# Shaping a minibinder against a Sulfolobaceae metallophosphoesterase-like domain

A methionine sits between an aspartate and a glutamate in a loop of our target, a greasy side chain in acidic company. The target is a metallophosphoesterase TT1561-like domain-containing protein from Sulfolobaceae, and its partner is a 71-residue minibinder. All structures here are modelled, so read every effect on binding as a prediction rather than a measurement.

Target sequence: MNGIARKIILIAGFPCNLDLINLVNEFDADLFIGLGDIECPQFIRNFIGIIGDMEDVSVLKYLRNTDKYLEKYFNISSDFSTNIVISHYPPKGSITGIISGVKVGSQEVMAKVLSNQPKILFHAHSEVQEEYYINNTKVISIGNFSKGYYAKYDSEKGEVKLARVVLP

Starting binder: MEYEQPVDLRRYLEKGDKPRVMKVGEEIVEIQFTKNPDGSVTAKVKSIDDPNAKVEAIFKSPNIAVLRVRQ

In silico complex, binder last:
């Protein structure tokens, strides 16, 4: 059965840099999921994702016109309709929702975490790579790929690994 | 419904004044911040998908704005 991709890599904050593109395309991954601020997703193989807050409109158009904008992919969604959820923003008021003293979290993300109670929330838009709980939801800040941070998700085992690579 | 997203103006102004897209609540908005010659900042904002959504930028300080969407 051709179900959900097993070896999933989640990335955010990806500059359009040839060395980084070549690096990430060599990762052992069946699917790349972008959590926003991916400058040139067309060069990343097997990519689906959402926007963040810094993309040119052409990135949104690319994702939509090629059916790569992630609303729902099996049990992973951006609309909180599934038990695994991705968002660009952290939940407002969380320990990962502060950048350089500025509160950057989303009130909507926090509200939906509390009301929909997903099993896992992956988010970006944070200076830290961290795992914590809001009630029974495991919240995972994946970090910024421009600093070498990313996350690995094994969809068969349901396991998450926060990772870092040395950038060329 | 009313949704808000804080914005660090420094990030946008450092990358020039071309339009960017972001999600505020359930809307995707296009926003363009422009630094004027007198040092003030103006914003052009609109919803990408919903012409009836009311989108505004509210300046809180020289470095912080809040995008607000009301539907």
């Amino acid at each position: 059965m051709n179900g959900i991709a097993r070896k999933i890599i989640l990335i955010a904050g990806f500059p359009c840099n040839l060395d980084l593109i070549n690096l990430v395309n060599e990762f052992d991954a069946d699917l790349f999921i972008g959590l926003g601020d991916i400058e040139c997703p067309q060069f990343i193989r097997n990519f689906i994702g959402i926007i963040g807050d810094m993309e040119d409109v052409s990135v949104l158009k690319y994702l939509r016109n090629t059916d790569k904008y992630l609303e729902k992919y099996f049990n992973i969604s951006s609309d909180f309709s599934t038990n695994i959820v991705i968002s660009h923003y952290p939940p407002k008021g969380s320990i990962t929702g502060i950048i350089s003293g500025v509160k950057v979290g989303s009130q909507e993300v926090m509200a939906k975490v509390l009301s929909n109670q997903p099993k896992i929330l992956f988010h970006a838009h944070s200076e830290v790579q961290e795992e914590y709980y809001i009630n029974n939801t495991k919240v995972i800040s994946i970090g910024n790929f421009s600093k070498g941070y990313y996350a690995k998700y094994d969809s068969e085992k349901g396991e998450v690994k926060l990772a870092r690579v040395v950038l060329p | 419904m009313e949704y808000e997203q804080p914005v660090d103006l420094r990030r946008y102004l450092e990358k020039g004044d071309k339009p960017r897209v972001m999600k505020v609540g359930e809307e995707i908005v296009e926003i363009q911040f422009t630094k004027n010659p007198d040092g003030s900042v103006t914003a052009k904002v609109k919803s990408i998908d919903d012409p009836n959504a009311k989108v505004e930028a509210i300046f809180k300080s020289p470095n912080i704005a809040v995008l607000r969407v009301r539907q």

Each candidate makes one substitution in the binder and is compared with the parent sequence, the best design up to that point.

## 1. p.Arg11Asp

Binder Arg11, in the first helix, forms salt bridges with target Asp37 and Asp53 and leans on Met54. Where does a reversed charge stand relative to the parent sequence? Level with it, in predicted binding. Asp11 holds no lasting contact, while binder Arg20 and Val21 gain contacts with the target's Met54 loop, which may compensate.

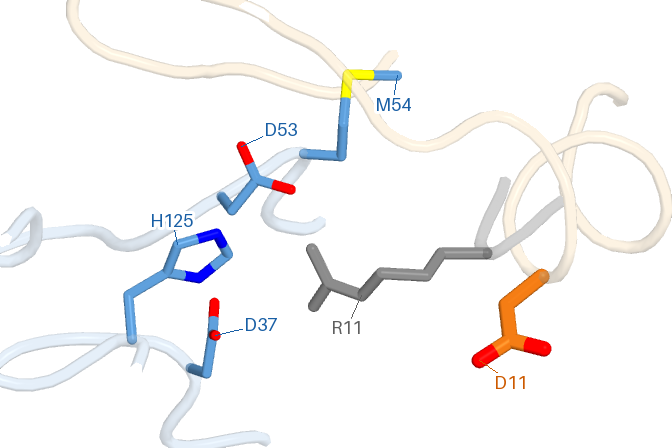
p.Arg11Asp beside target Asp37, Asp53, Met54 and His125, with the old side chain gray, the new one orange and target residues blue. These views use one predicted model apiece and draw its polar contacts as dashes; the text goes by what most predictions agree on, which may be fewer bonds.

## 2. p.Glu4Gln

Binder Glu4, in the first strand, has no stable contact with the target. Does binding get better or worse with an amide? Most likely neither, the model says. Gln4 is equally detached, so the charge probably matters little.

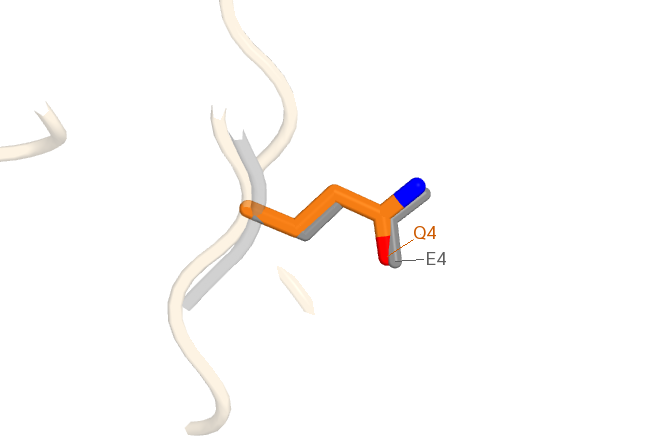
p.Glu4Gln, with no target residue near enough to draw.

## 3. p.Glu26Lys

Binder Glu26, in a loop, forms a salt bridge with target Lys112. What should we expect from a positive charge here? Predicted binding comparable to the parent's. Lys26 loses the bridge and finds no replacement, suggesting that the pair contributes little.

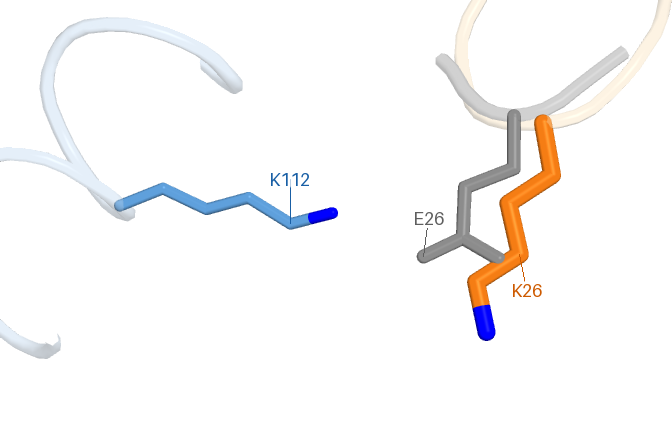
p.Glu26Lys beside target Lys112.

## 4. p.Lys23Gly

Binder Lys23, in the second strand, only grazes target Ile51, Gly52 and Tyr89. Where does glycine leave us? Level with the parent in the prediction. The Gly23 backbone hydrogen-bonds to Tyr89 and to the backbone of Gly52, while binder Tyr12 stops resting against target Asp53. The lysine side chain appears dispensable.

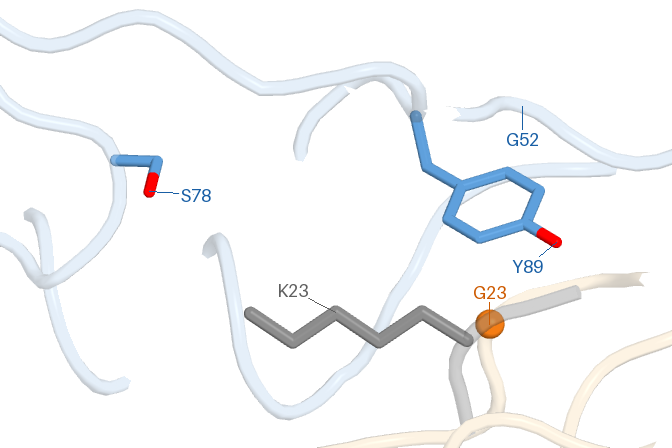
p.Lys23Gly with target Gly52, Ser78 and Tyr89.

## 5. p.Tyr12Met

Binder Tyr12, in the first helix, lies against target Asp53 and Met54 and hydrogen-bonds to the Asp53 backbone. Is methionine better or worse? Neither, by the prediction. Met12 keeps only the Met54 contact, so the ring and its hydroxyl seem optional in this parent.

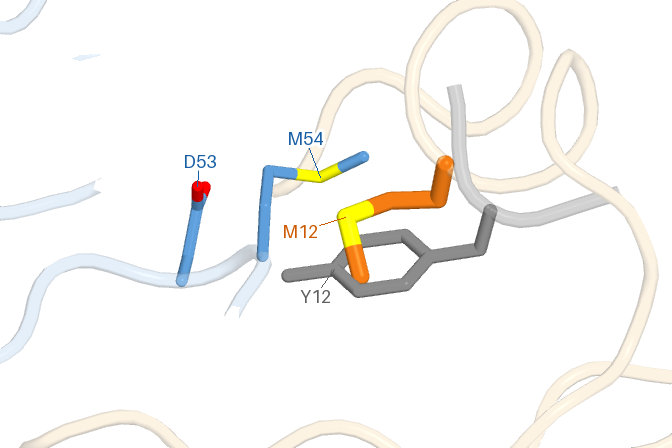
p.Tyr12Met with target Asp53 and Met54.

## 6. p.Gln5Val

Binder Gln5, in the first strand, rests against target Tyr89 and hydrogen-bonds to the backbone of Val104. What do you expect of valine? Binding is predicted to be impaired.

Val5 still meets Tyr89, but its side chain cannot hydrogen-bond. Binder Pro6 also loses target Val104, and Tyr12 loses target Asp53, despite gains at binder Arg20, Val21 and Ile28. The glutamine amide probably holds this strand in place.

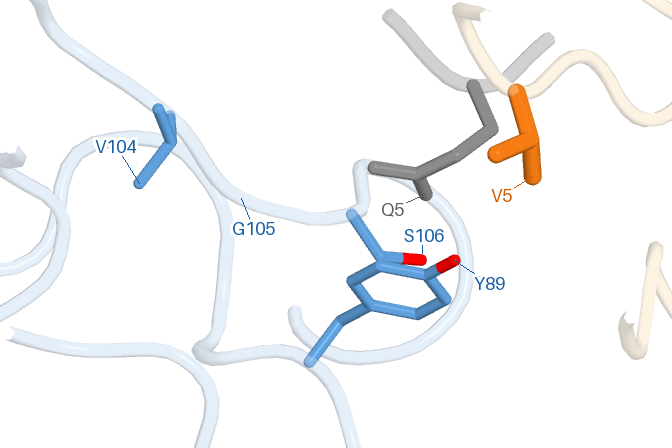
p.Gln5Val with target Tyr89, Val104, Gly105 and Ser106.

## 7. p.Ile31Val

Binder Ile31, in the third strand, makes no persistent contact with the target. Where does a side chain one carbon smaller stand? Ahead of the parent in predicted binding, and this candidate becomes the parent sequence.

Val31 does not engage the target either. The backbone of binder Lys23 gains a hydrogen bond to target Tyr89, while Tyr12 loses its hold on target Asp53 and Met54. A subtle change in the binder's own packing is possible, but the contacts do not explain the gain.

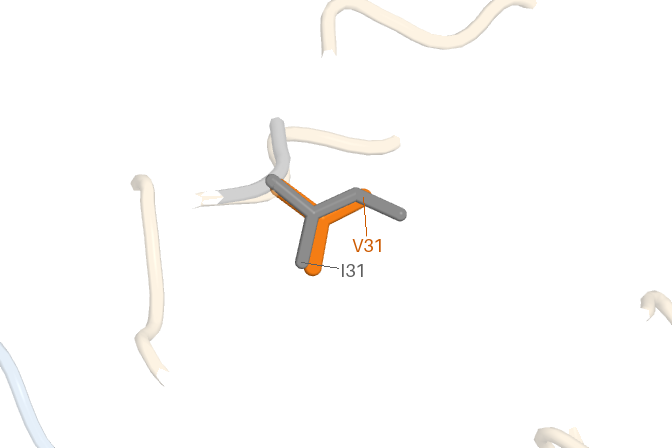
p.Ile31Val, with no target residue within drawing range.

## 8. p.Tyr12His

In the new parent, binder Tyr12 merely brushes target Met54. Does histidine help or hurt? Most likely neither, in the model. His12 settles against Met54 and hydrogen-bonds to the backbone of target Asp53, while binder Asp8 loses target Val102. These changes may offset each other.

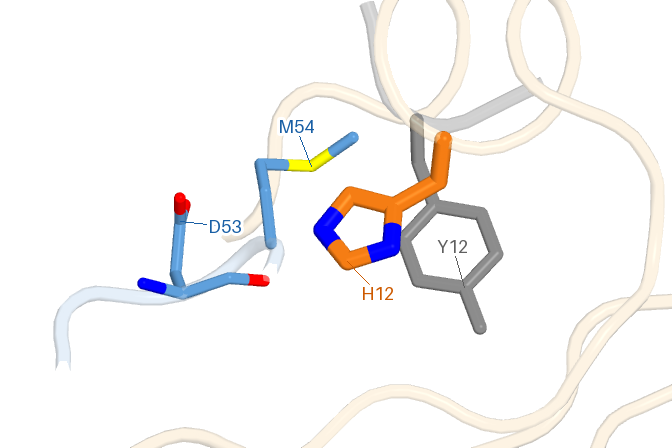
p.Tyr12His with target Asp53 and Met54.

## 9. p.Glu26Asp

Binder Glu26 pairs with target Lys112 but also sits near the like charge of Glu108. What should a shorter acid do? The expected binding is comparable. Asp26 keeps both the attraction and the repulsion, so the balance probably changes little, even with a new hydrogen bond from its backbone to Glu108 and a salt bridge from binder Lys15 to target Glu39.

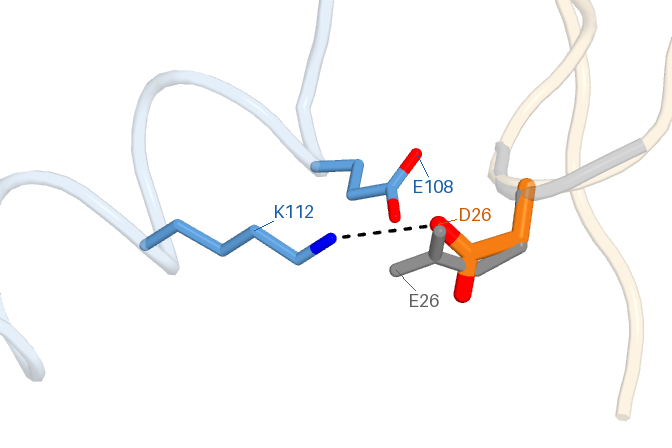
p.Glu26Asp with target Glu108 and Lys112.

## 10. p.Gln5Gly

Binder Gln5 still touches target Tyr89 and bonds to the Val104 backbone. Where does the candidate stand with no side chain here? Far behind the parent, in predicted binding.

Gly5 holds neither contact. Binder Asp8 loses target Val102 and Lys23 loses target Tyr89, and new salt bridges from binder Lys15 and Lys18 do not make up for it. Valine keeps the Tyr89 contact and costs less, although in an earlier parent, which suggests that packing and hydrogen bonding both count. Glycine may also loosen the strand.

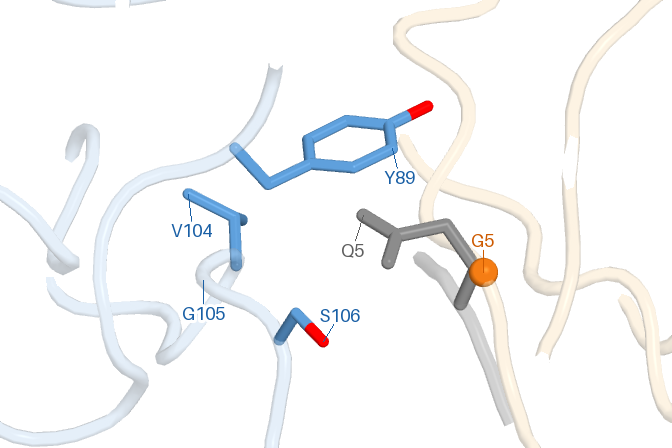
p.Gln5Gly with target Tyr89, Val104, Gly105 and Ser106.

## 11. p.Asp8Asn

Binder Asp8, in the first strand, lies against target Val102. Is its neutral counterpart better or worse? Probably neither, the prediction says. Asn8 keeps that contact and adds a hydrogen bond to the backbone of target Ile99. Such a bond may only replace one to water, and removing the charge seems insufficient to help.

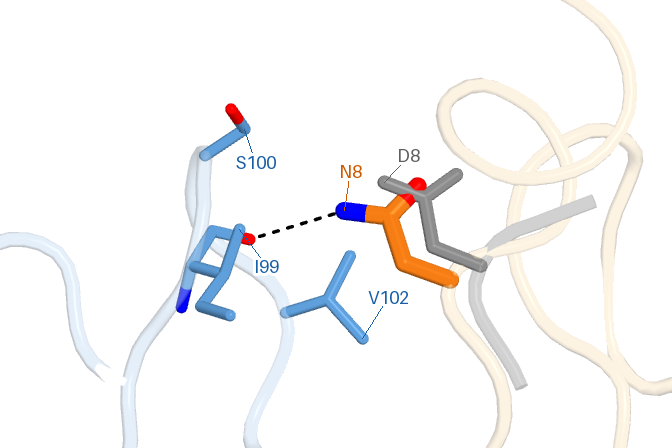
p.Asp8Asn with target Ile99, Ser100 and Val102.

## 12. p.Glu26Gln

Binder Glu26 lies near target Lys112, which attracts it, and Glu108, which repels it. What do we expect once the charge is gone? Comparable binding, as modelled. Gln26 gives up the salt bridge and hydrogen-bonds to Glu108 instead, plausibly an even trade.

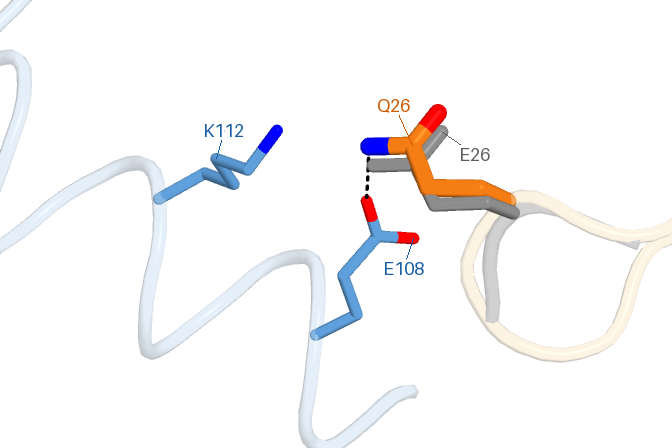
p.Glu26Gln with target Glu108 and Lys112.

## 13. p.Pro6Asn

Binder Pro6, in the first strand, sits against target Val104. Where does asparagine stand? Level with the parent, by prediction. Asn6 exchanges that packing for a hydrogen bond to the backbone of target Lys103, and binder Tyr3 loses target Glu108. The new bond may tether the strand about as well as the ring does.

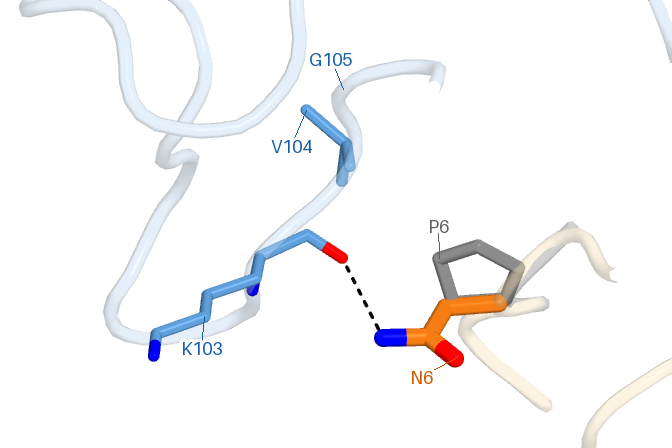
p.Pro6Asn with target Lys103, Val104 and Gly105.

## 14. p.Met22Glu

Binder Met22, in the second strand, rests against target Asp53. Does the hold on the target tighten or loosen with glutamate here? It most likely loosens, according to the prediction.

Glu22 keeps the contact and hydrogen-bonds to target Tyr89, but it brings a negative charge up against Asp53, and that repulsion is the likely cost. Binder Pro6 and Asp8 also lose target Val104 and Val102, and Arg11 loses its bridge to target Asp37, although binder Tyr12, Lys18 and Arg20 gain contacts.

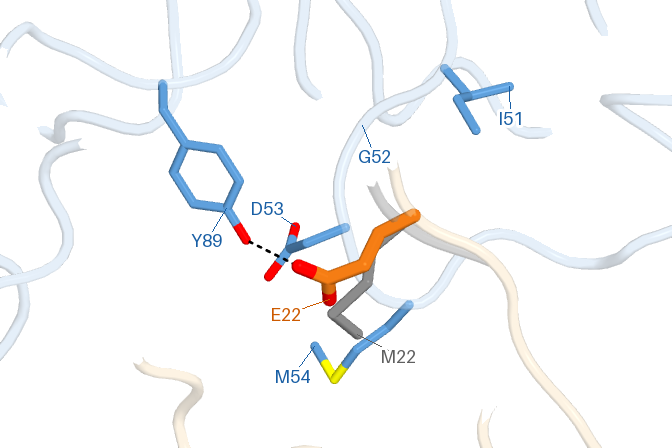
p.Met22Glu with target Ile51, Gly52, Asp53, Met54 and Tyr89.

## 15. p.Asp8Ala

Binder Asp8 sets its acidic side chain against target Val102. What do you expect from alanine? Predicted binding improves, and this candidate becomes the parent sequence, carrying Val31 with it.

Ala8 keeps the Val102 contact. Binder Pro6 now also reaches target Lys103, and Tyr12 hydrogen-bonds to both the side chain and the backbone of target Asp53. Since asparagine brings no gain, the benefit probably comes from being small and nonpolar: a methyl group suits a valine neighbor and may let the strand settle closer.

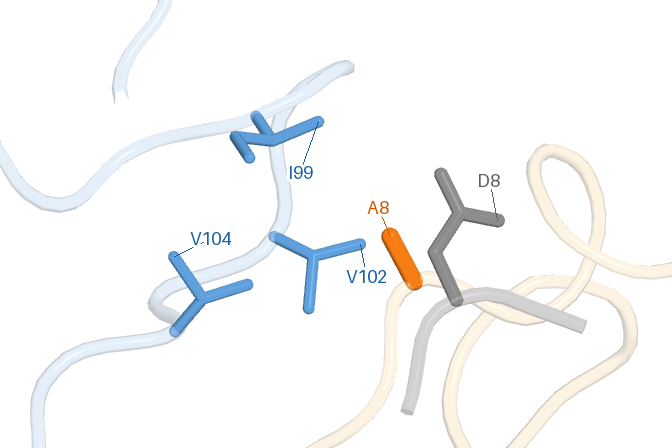
p.Asp8Ala with target Ile99, Val102 and Val104.

## 16. p.Ile64Gln

Binder Ile64, in the sixth strand, also touches target Val102. Where does a polar replacement stand? Level with the parent in modelled binding. Gln64 keeps the contact, perhaps through its methylene groups, and binder Ala8 gains one with target Ile99. This position seems not to need a fully hydrophobic residue.

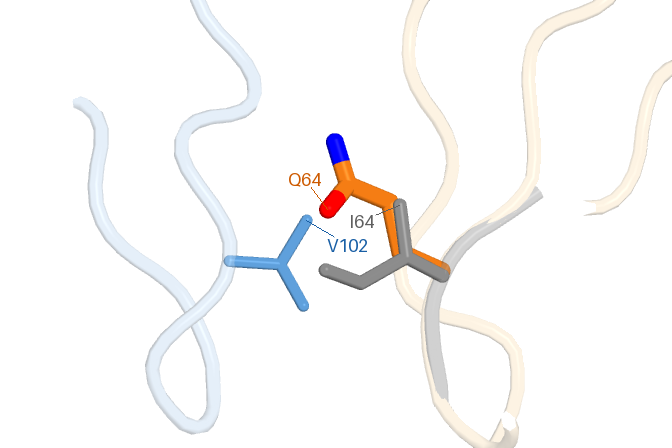
p.Ile64Gln beside target Val102.

## 17. p.Pro6Ile

Binder Pro6 now nestles against both target Lys103 and Val104. Is a larger hydrophobic residue better or worse? Most likely worse, the model says.

Ile6 only skims target Val102 and Lys103, and binder Tyr12 loses its contacts with target Asp53. Isoleucine apparently offers neither the compact fit of proline nor the hydrogen bond that asparagine makes in the previous parent.

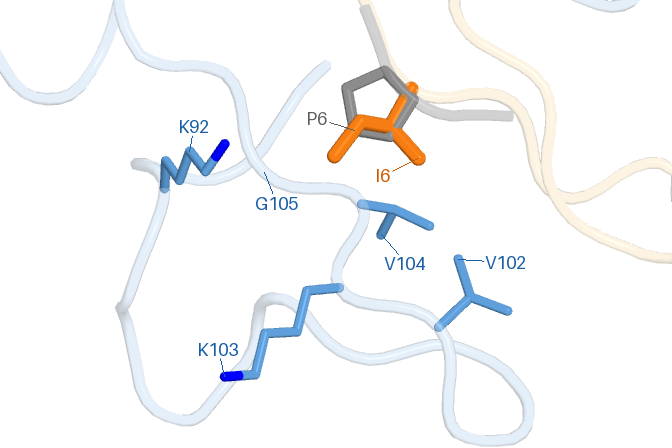
p.Pro6Ile with target Lys92, Val102, Lys103, Val104 and Gly105.

## 18. p.Glu26Asn

Binder Glu26 retains its bridge to target Lys112, with Glu108 close by. What should a short amide do? We get comparable predicted binding. Asn26 hydrogen-bonds to Lys112 and no longer repels Glu108. With acids, amides and lysine all faring alike, this position probably contributes little.

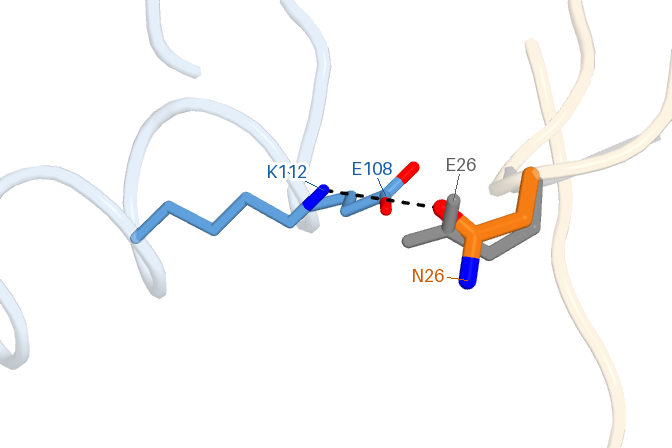
p.Glu26Asn with target Glu108 and Lys112.

## 19. p.Arg20Ile

Binder Arg20, in the second strand, lies along target Met54 and hydrogen-bonds to its backbone. Where does isoleucine stand? Behind the parent in predicted binding.

Ile20 touches target Met54 and Glu55 but cannot make that bond. Binder Tyr12 and Asn63 also lose their hydrogen bonds to the backbones of target Asp53 and Ser100. Arginine probably suits this acidic loop because it combines a long stalk for packing with a positive, hydrogen-bonding tip.

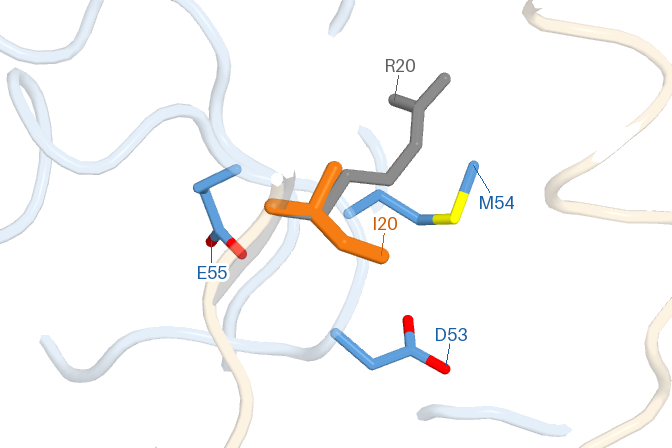
p.Arg20Ile with target Asp53, Met54 and Glu55.

## What does this target want from a binder?

The best design is candidate 15, carrying p.Ile31Val and p.Asp8Ala. It is predicted to bind far better than the starting binder, and its interface is modelled with confidence.

Final binder: MEYEQPVALRRYLEKGDKPRVMKVGEEIVEVQFTKNPDGSVTAKVKSIDDPNAKVEAIFKSPNIAVLRVRQ

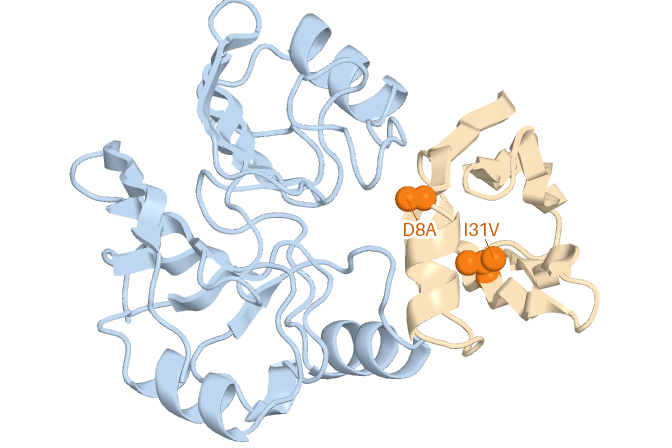
The final complex, with the target pale blue, the binder pale orange and the side chains that differ from the start as orange spheres.

Along target Tyr89 and the loop from Val102 to Val104, the predictions favor a closely fitted first strand. That means glutamine at binder position 5, to pack and to reach the target backbone, proline at 6, where asparagine is also tolerated, and a small nonpolar residue at 8.

At the acidic loop around target Met54, they favor arginine at binder position 20 and uncharged methionine at 22. Between them, binder Val21 pairs its backbone with target Glu55 and meets Ile51 and Val57. Binder Ile28 covers target Ile51 and Leu60, and binder Asp49 pairs with target Arg64, though none of these three binder positions is tested. Valine is favored at binder position 31, for reasons that remain unclear.

Binder positions 4, 11, 12, 23, 26 and 64 tolerate the substitutions tried, even when these remove salt bridges. The predictions argue against stripping the hydrogen-bonding side chains from positions 5 and 20, putting isoleucine at 6, or placing an acid at 22 beside target Asp53.